# Tuning a Three-Helix Minibinder Against a DUF559 Domain

The target is a DUF559 domain-containing protein from an unclassified member of the Spirochaetota; the sequence shown may be one domain of it.

Target sequence: MNSKIMSPKYVIELARKMRVELTIPESILWEQLKTKKMEGHRFRIQHPIHRYILDFYCHEKKLAIEIDGDIHKFRKDYDEYRDEYLKSAGITTIRFSNEDVISNIDYVLSEIRKYLTLIKP

Starting binder sequence: QLSPAEQFVEGFKKFLRAEAKIAKKTGEIKALRKLYLHIVNQYPKYIDEESANEVLKTLLEALKAN

The two are predicted to dock like this:
Amino acid sequence: MNSKIMSPKYVIELARKMRVELTIPESILWEQLKTKKMEGHRFRIQHPIHRYILDFYCHEKKLAIEIDGDIHKFRKDYDEYRDEYLKSAGITTIRFSNEDVISNIDYVLSEIRKYLTLIKP
Amino acid sequence: QLSPAEQFVEGFKKFLRAEAKIAKKTGEIKALRKLYLHIVNQYPKYIDEESANEVLKTLLEALKAN
Repeated sequence: MNSKIMSPKYVIELARKMRVELTIPESILWEQLKTKKMEGHRFRIQHPIHRYILDFYCHEKKLAIEIDGDIHKFRKDYDEYRDEYLKSAGITTIRFSNEDVISNIDYVLSEIRKYLTLIKP
Repeated sequence: QLSPAEQFVEGFKKFLRAEAKIAKKTGEIKALRKLYLHIVNQYPKYIDEESANEVLKTLLEALKAN
């Protein structure tokens, strides 16, 4: 809730579209995080920040959660720039594969709880 | 005659229209939306906010059609 970084219109509009068209893994994880289900922490889904969109974001802990498909590894330069921005904003990012969420949701949830506990407000 | 930036934007639209057809068949729509954002963010010399909005409209329209 610090000073607002106004995302450009194209980022906001894309995030809105992604919110109404979640992937199956995104829907599975969102059901576990929505309405403060994860230890009372509020998560936002498809959250615009700067020129980026975070799959899930808890502002209280500055924790971002990304569900990445394996094919995105070809865009290392973009990921490095984005990760550098998020780090400079004090945001911790953790990543899971689609398979982790679909086939091993308990592992995903335990990792999220671990980070929520470790990150000081 | 199109400027280099305008040429880049028109090519990007054509690319995204073609990729949208594939993505709708494969179900890889999230990946294409992320690719759009990736390219817009990597090429600020050719794509400003106005042209990024224009290209997004093209992408969303291409993803709506059957």

Every structure and every change in binding described here was computed, not measured in a laboratory.

## Helices 2 and 3 around target Tyr10

The first design took the starting binder as its template and carried A31P/A52F. Binder Ala31, in helix 2, made only slight contact with target His72. Binder Ala52, in helix 3, lay against target Tyr10. Predicted binding was much weaker, so the template was kept. The model gave no trustworthy placement for either new side chain. Proline is a poor fit for the middle of a helix, and phenylalanine is far bulkier than alanine, so either mutation could have been responsible.

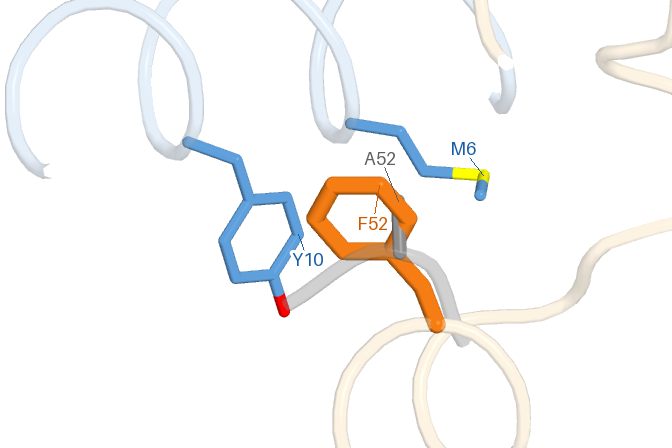
Close-up of A52F, with the old side chain in gray, the new one in orange and target residues Met6 and Tyr10 in blue. Throughout, dashed lines are the polar contacts of just the one model drawn; the text goes by what most predictions agree on, which may be fewer bonds.

The next design combined R33A/Y36Q, both in helix 2. Binder Arg33 packed against target Leu14 and Glu21 and formed a salt bridge with Glu21. Binder Tyr36 rested on target Tyr10 and Leu14. The pair was expected to reduce affinity sharply, and the template did not change. No reliable docked arrangement emerged, so the new contacts are unknown. A likely reason is that alanine gave up both the size and the charge of arginine, while glutamine replaced an aromatic ring with a polar chain.

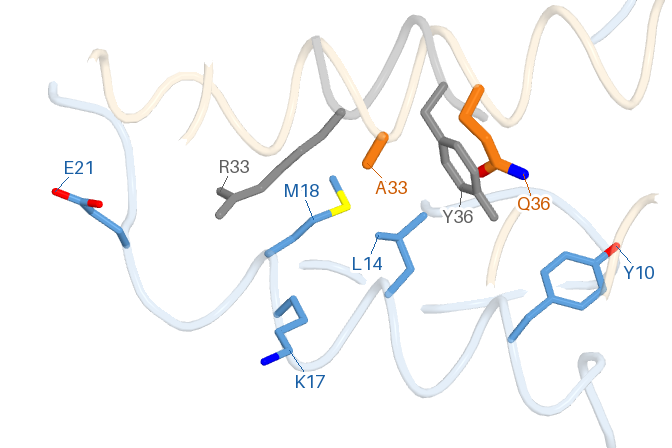
Close-up of R33A and Y36Q beside target residues Tyr10, Leu14, Lys17, Met18 and Glu21.

H38Y/L56A came next. Binder His38, in helix 2, packed on target Tyr78. Binder Leu56, in helix 3, covered target Tyr10, Glu13 and Leu14. This design fell far behind the template in the prediction, and neither mutation was kept. The variant's contacts could not be read with confidence. Alanine is much smaller than leucine and probably covered less of the target's nonpolar surface, but the effect of tyrosine at position 38 cannot be separated from that loss.

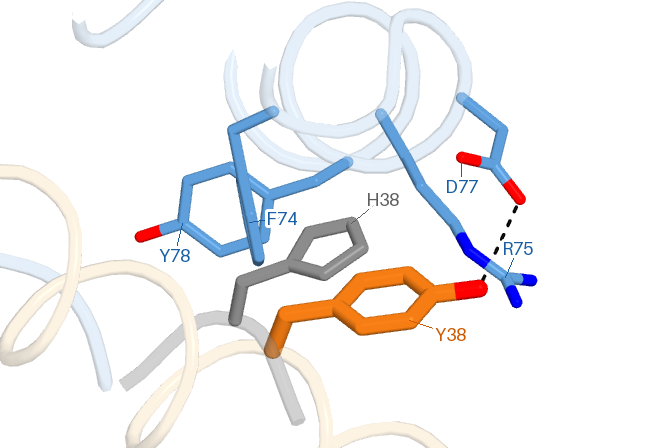
Close-up of H38Y near target residues Phe74, Arg75, Asp77 and Tyr78.

## Helix 2 from target Glu26 to Arg75

L35D/V40D placed two acidic residues in helix 2. Binder Leu35 made only light contact with target Arg75. Binder Val40 packed on target Tyr10, and its own backbone hydrogen-bonded to target Arg51. Predicted binding was much weaker, and the template stood. The model offered no dependable pose. Aspartate is charged and prefers water, so it was probably a poor substitute for valine against Tyr10. An opposite charge near Arg75 was evidently not enough to rescue the pair.

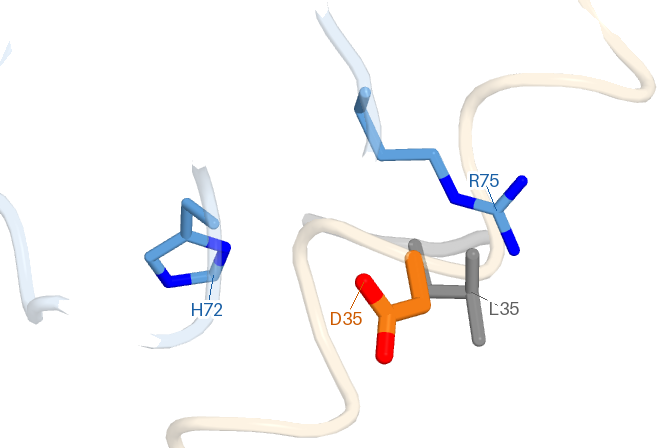
Close-up of L35D, laid onto the earlier design's pose, with target residues His72 and Arg75.

The following design carried K30R/H38F. Binder Lys30, in helix 2, had many partners: it packed on target Thr23 and Glu26, formed salt bridges with Glu26 and Asp55, and used its side chain to hydrogen-bond to the backbone of Ile67. Binder His38 lay against target Tyr78. The computed affinity dropped steeply, and the original residues stayed. How the variant would sit on the target was left unresolved. Arginine keeps lysine's positive charge but is bulkier, so it may not have fitted the same space. The pairing leaves that unproven.

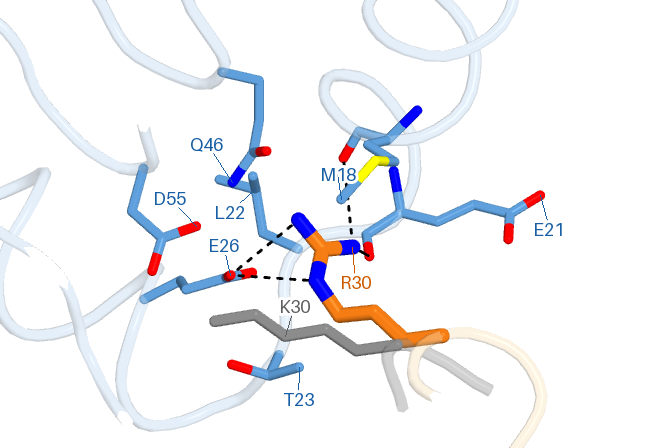
Close-up of K30R among target residues Met18, Glu21, Leu22, Thr23, Glu26, Gln46 and Asp55.

K30W/P44L tested a large aromatic residue at position 30. There, the template's lysine packed on target Thr23 and Glu26, paired with Glu26 and Asp55, and hydrogen-bonded to the backbone of Ile67. Binder Pro44, in a loop, had no lasting contact with the target. The design came out far behind in the prediction, and the template was retained. Its binding pose was too uncertain to interpret. Tryptophan has no positive charge to offer the two acidic target residues, which is a plausible cause, although the loop mutation may also have contributed.

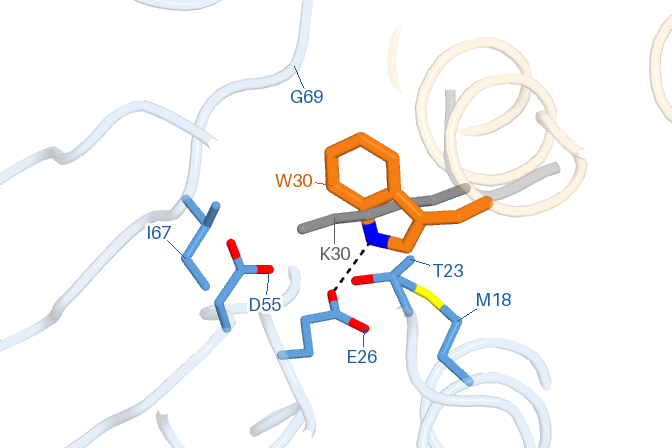
Close-up of K30W with target residues Met18, Thr23, Glu26, Asp55, Ile67 and Gly69.

## Helix 2 near target Arg51 and His72

L35Q/N41F followed. Binder Leu35 only grazed target Arg75. Binder Asn41, also in helix 2, packed on target Arg51, and its side chain hydrogen-bonded to both the side chain and the backbone of that residue. The two mutations together were expected to reduce affinity greatly, so neither was adopted. No firm set of new contacts could be assigned. Phenylalanine cannot form side-chain hydrogen bonds like those of asparagine, which probably hurt.

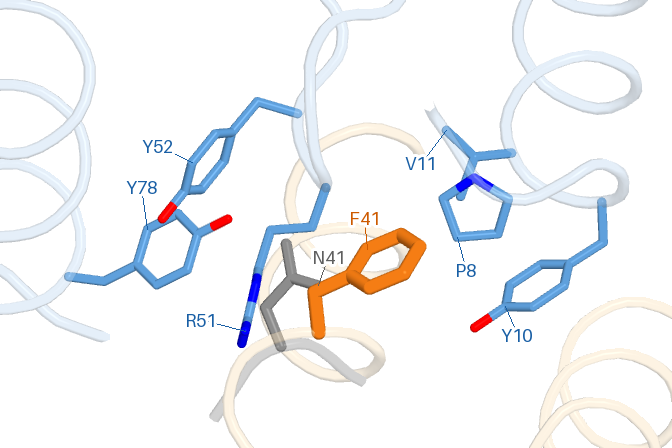
Close-up of N41F near target residues Pro8, Tyr10, Val11, Arg51, Tyr52 and Tyr78.

A31P/A52V returned to two alanines. Binder Ala31 made slight contact with target His72, and binder Ala52 packed on target Tyr10. Predicted binding was again much weaker, and the template was unchanged. The model did not commit to a pose. Proline's tendency to disrupt helices is one likely explanation. Valine is also larger than alanine, so the result does not isolate either position.

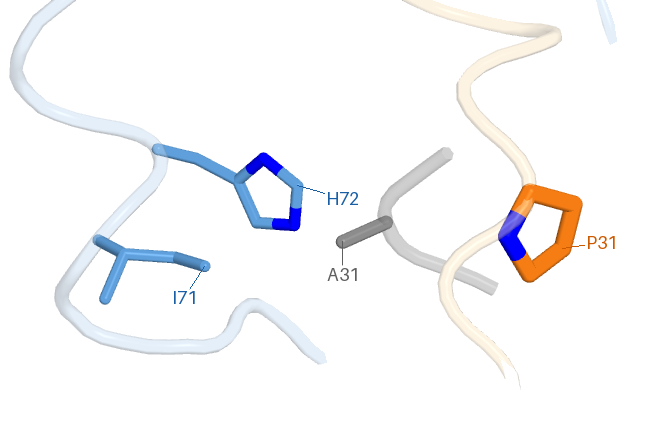
Close-up of A31P, laid onto the earlier design's pose, beside target residues Ile71 and His72.

## Charges from target Glu21 to Asp55

R33E/Y36H changed two neighboring contacts in helix 2. Binder Arg33 packed on target Leu14 and Glu21 and formed a salt bridge with Glu21, while binder Tyr36 covered target Tyr10 and Leu14. The design was predicted to bind far less strongly, and the template carried on. Its new interface could not be defined. Glutamate at position 33 would replace an attraction to Glu21 with a likely repulsion. Histidine is smaller and more polar than tyrosine, so it may have added to the loss.

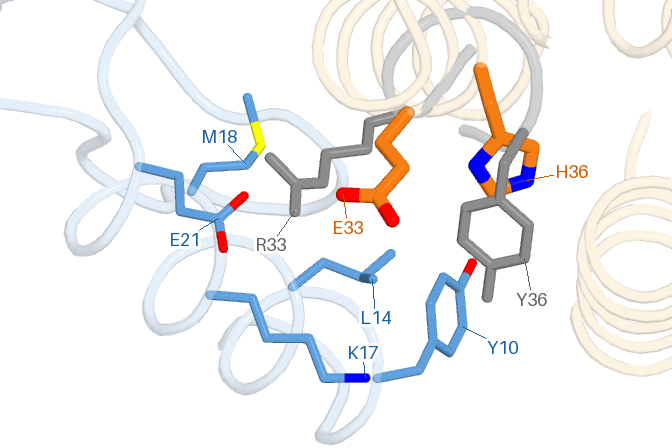
Close-up of R33E and Y36H with target residues Tyr10, Leu14, Lys17, Met18 and Glu21.

K30R/N41S altered two residues that formed polar contacts. Binder Lys30 packed on target Thr23 and Glu26, made salt bridges with Glu26 and Asp55, and hydrogen-bonded to the backbone of Ile67. Binder Asn41 packed on target Arg51 and hydrogen-bonded to its side chain and backbone. In the prediction this design trailed by a wide margin, leaving the template in place. Its docking remained unclear. Serine is shorter than asparagine and may not have reached the same partners, while arginine's greater bulk could also have been a problem.

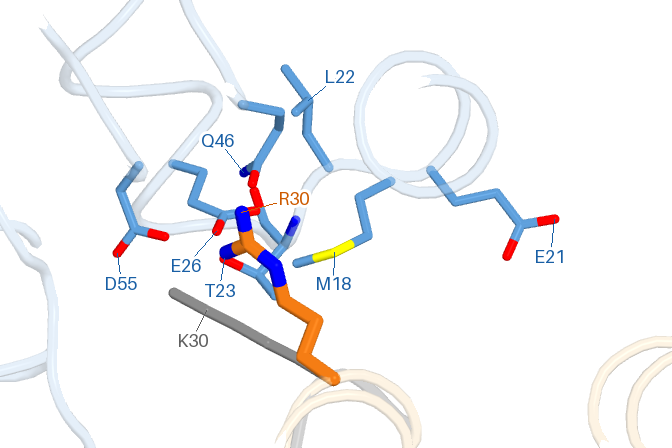
Close-up of K30R, laid onto the earlier design's pose, with target residues Met18, Glu21, Leu22, Thr23, Glu26, Gln46 and Asp55.

## Helix 3 near target Pro8 and the center of helix 2

A31V/E49R joined one mutation in helix 2 to one in helix 3. Binder Ala31 made light contact with target His72. Binder Glu49 packed on target Pro8 and Tyr10. A large loss of affinity was predicted, and both original residues remained. The model could not place the variant convincingly. Arginine reversed the charge at position 49 and added length, which may have been unfavorable, but valine's part in the result is unknown.

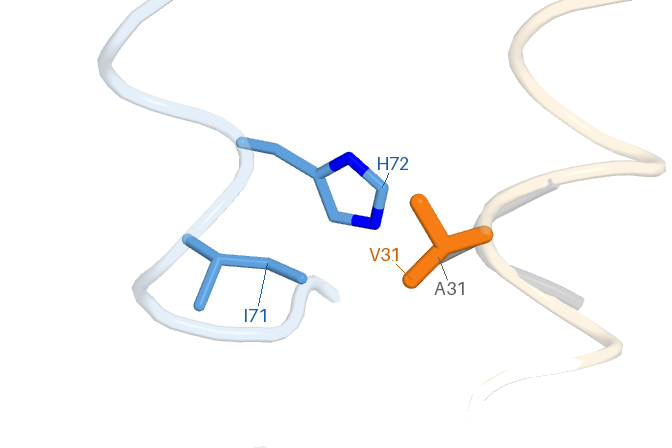
Close-up of A31V, laid onto the earlier design's pose, near target residues Ile71 and His72.

E28P/L37A came next. Binder Glu28, in a loop, lightly touched target Ile71. Binder Leu37, in helix 2, packed on target Tyr10, Tyr52 and Ile53. Predicted binding was much weaker, so the template was not replaced. No trustworthy contacts were available for the new residues. Alanine is much smaller than leucine and probably left part of this nonpolar patch uncovered, though proline in the loop may also have mattered.

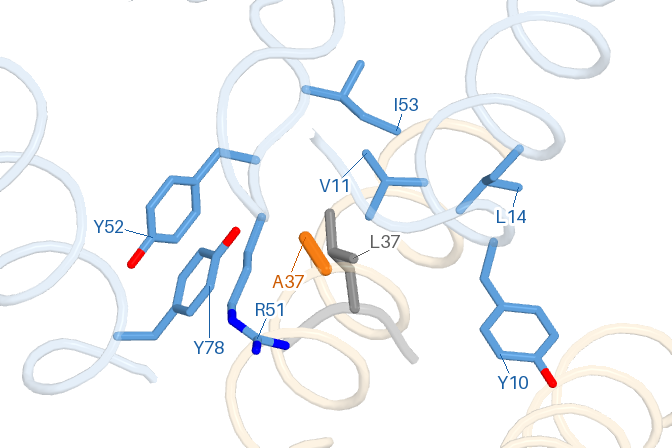
Close-up of L37A among target residues Tyr10, Val11, Leu14, Arg51, Tyr52, Ile53 and Tyr78.

L37Y/E49I tried a larger residue at position 37. The template's leucine packed on target Tyr10, Tyr52 and Ile53, and its Glu49 lay against target Pro8 and Tyr10. The design was expected to bind far more weakly, and neither mutation was carried forward. The variant had no clear pose. Tyrosine is bulkier than leucine and carries a polar group, so it may have suited this site poorly. Isoleucine also removed the charge at position 49, and the two effects cannot be separated.

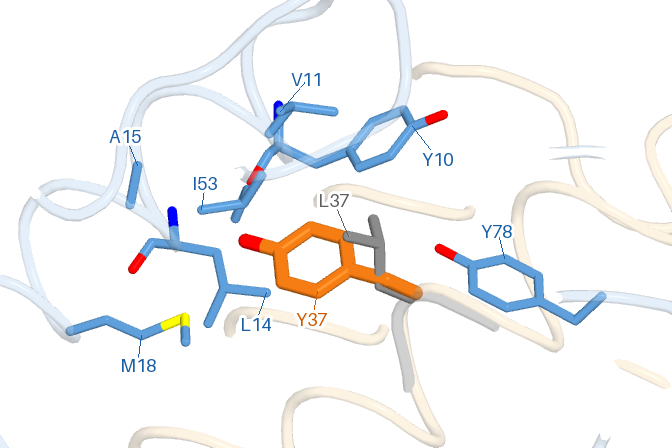
Close-up of L37Y, laid onto the earlier design's pose, with target residues Tyr10, Val11, Leu14, Ala15, Met18, Ile53 and Tyr78.

## Helix 2 beside target Leu14, Lys17 and Glu21

A31L/R33E again placed glutamate at position 33, this time with leucine at 31. Binder Ala31 had made slight contact with target His72. Binder Arg33 had packed on target Leu14 and Glu21 and paired with Glu21. This design came out behind in the prediction, by a clear but less drastic margin, and the template stayed as it was.

Here the new contacts could be read. Leu31 packed on target Ile71. Glu33 packed on target Leu14 and Lys17 and formed a salt bridge with Lys17, but it also sat close to the like-charged Glu21. Elsewhere, binder Leu35 gained contact with target Phe74. Binder Lys30 gained Met18 but lost its packing on Glu26, its salt bridge with Asp55 and its hydrogen bond to the backbone of Ile67. Repulsion between Glu33 and Glu21 is a plausible reason for the weaker prediction.

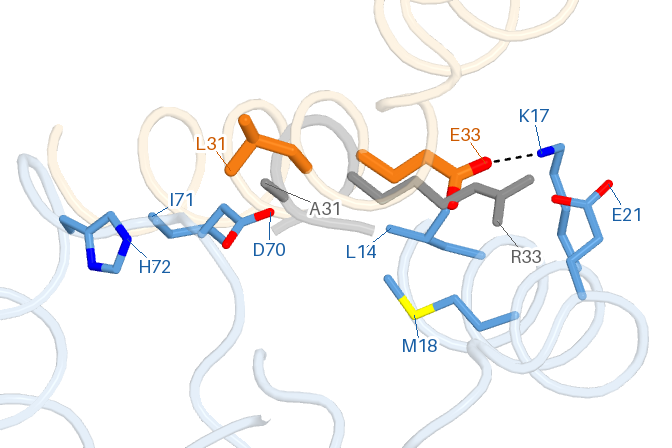
Close-up of R33E and A31L with target residues Leu14, Lys17, Met18, Glu21, Asp70, Ile71 and His72.

R33L/H38F made two helix 2 positions more nonpolar. Binder Arg33 packed on target Leu14 and Glu21 and held a salt bridge with Glu21, and binder His38 packed on target Tyr78. Predicted binding was much stronger, and both mutations were carried into a new template.

Leu33 packed on target Leu14, Lys17, Met18 and Glu21, while Phe38 covered Arg75 as well as Tyr78. Binder Ile29 gained contact with Glu21, and binder Lys30 gained Met18 and Glu21. Lys30 also lost its packing on Glu26, its salt bridge with Asp55 and its hydrogen bond to the backbone of Ile67. The likely benefit was broader nonpolar contact, enough to outweigh the lost polar ones. The two mutations were not tested separately.

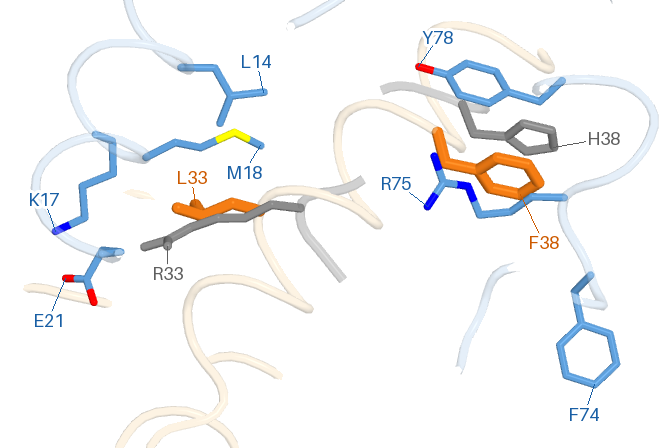
Close-up of R33L and H38F with target residues Leu14, Lys17, Met18, Glu21, Phe74, Arg75 and Tyr78.

K30N/L37F was built on this new template. Binder Lys30 now packed on target Met18, Glu21 and Thr23 and formed a salt bridge with Glu26. Binder Leu37 packed on target Leu14, Tyr52 and Ile53. The pair was expected to reduce affinity severely, and the template held. No settled pose was found. Asparagine is shorter than lysine and uncharged, so it could not preserve the salt bridge. Phenylalanine's larger size may have been a second difficulty.

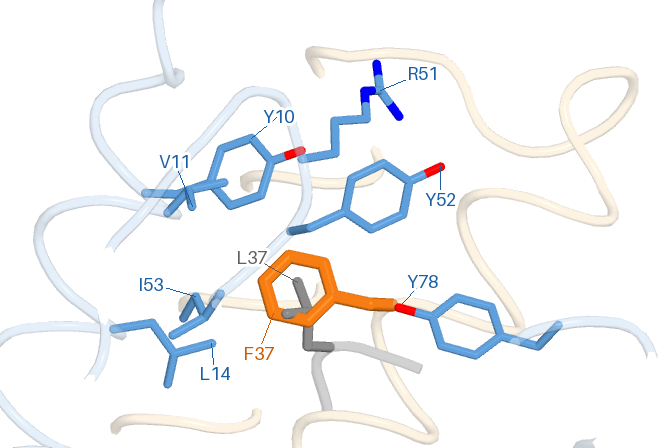
Close-up of L37F near target residues Tyr10, Val11, Leu14, Arg51, Tyr52, Ile53 and Tyr78.

L33K/E49N put a positive charge back at position 33. Binder Leu33 packed on target Leu14, Lys17, Met18 and Glu21, and binder Glu49 packed on target Pro8 and Tyr10. The design fell far behind in the prediction, and the template kept Leu33 and Glu49. Its contacts remained undetermined. A charged lysine probably suited Leu14 and Met18 less well than leucine did, and it would face a like charge in Lys17. The loss of charge at position 49 may also have played a part.

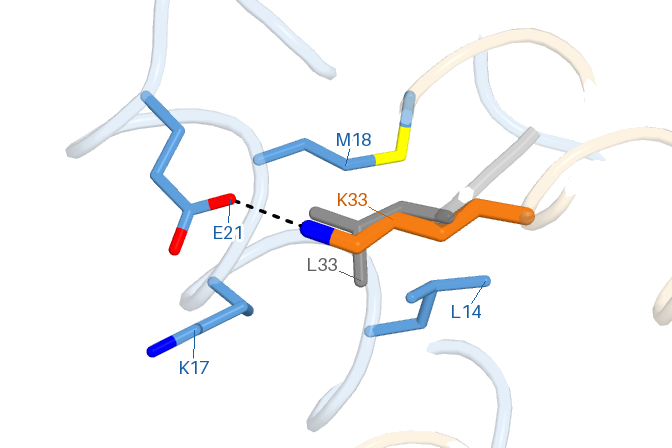
Close-up of L33K beside target residues Leu14, Lys17, Met18 and Glu21.

## Binder positions away from the target

E19G/V55A changed residues outside the contact surface. Neither binder Glu19, in helix 1, nor binder Val55, in helix 3, had a steady contact with the target. The design came out plainly ahead in the prediction, and both mutations were carried forward. Gly19 and Ala55 made no steady target contact either, so the contacts do not explain the gain. An indirect effect within the binder is possible, but nothing here demonstrates it.

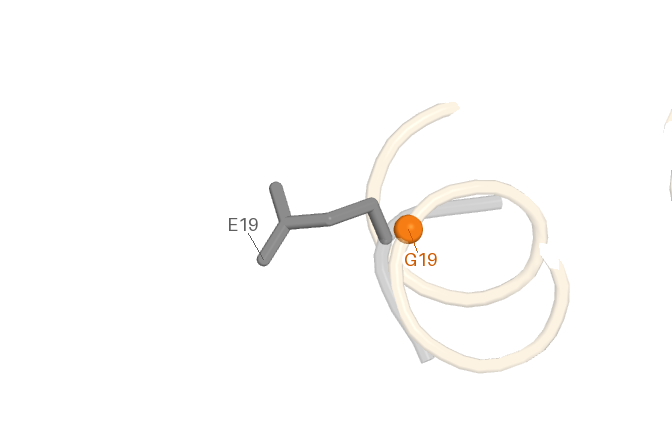
Close-up of E19G, where no target residue is near enough to be drawn.

This last design was the overall best by prediction. It combined R33L/H38F/E19G/V55A, and its interface was modelled with confidence.

Final binder sequence: QLSPAEQFVEGFKKFLRAGAKIAKKTGEIKALLKLYLFIVNQYPKYIDEESANEALKTLLEALKAN

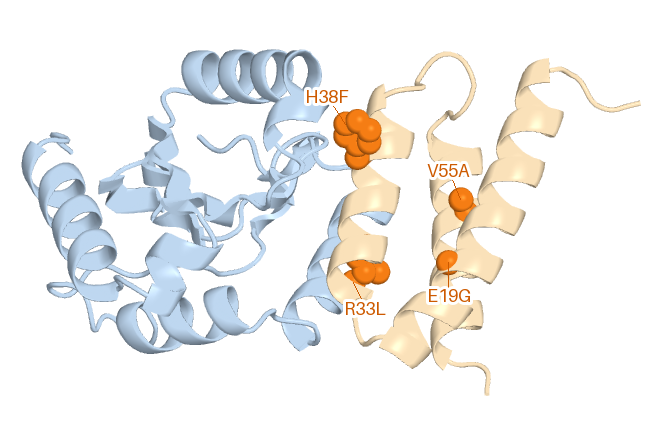
The whole final complex, with the target in pale blue, the binder in pale orange and the side chains that differ from the start shown as orange spheres.

## What this target wants from a binder

The predictions favored a binder that carries its interface on helices 2 and 3. At position 33 they favored leucine, a nonpolar side chain able to cover target Leu14 and Met18 while lying beside Lys17 and Glu21. Alanine, glutamate and lysine all appeared in weaker designs, so size and lack of charge both seem to matter. At position 38, phenylalanine suited Arg75 and Tyr78 in the much stronger design, but its share of that gain is unknown because it arrived with Leu33.

Position 30 is best left as lysine, whose positive charge can pair with target Glu26. Arginine, tryptophan and asparagine all accompanied large predicted losses. One arginine design also contained Phe38, which was later part of a successful pair, so suspicion falls on arginine without being proved.

Around target Tyr10, Leu14, Tyr52 and Ile53, the predictions favored keeping Tyr36, Leu37, Val40 and Leu56. At position 37, smaller alanine and larger aromatic residues all appeared in much weaker designs. Ala52 is a sensible small residue to keep against Tyr10, and Glu49 is worth keeping beside Pro8 and Tyr10. Asn41 offers side-chain hydrogen bonds to Arg51 that phenylalanine cannot replace. Each of these lessons comes from paired mutations, so none is a clean verdict on a single position.

The advice is to avoid proline at position 31 in helix 2, acidic residues facing Glu21 or placed against Tyr10, and the loss of nonpolar bulk at the center of the interface. Changes away from the target can still be worth testing: E19G/V55A improved the prediction, for reasons the contacts do not reveal.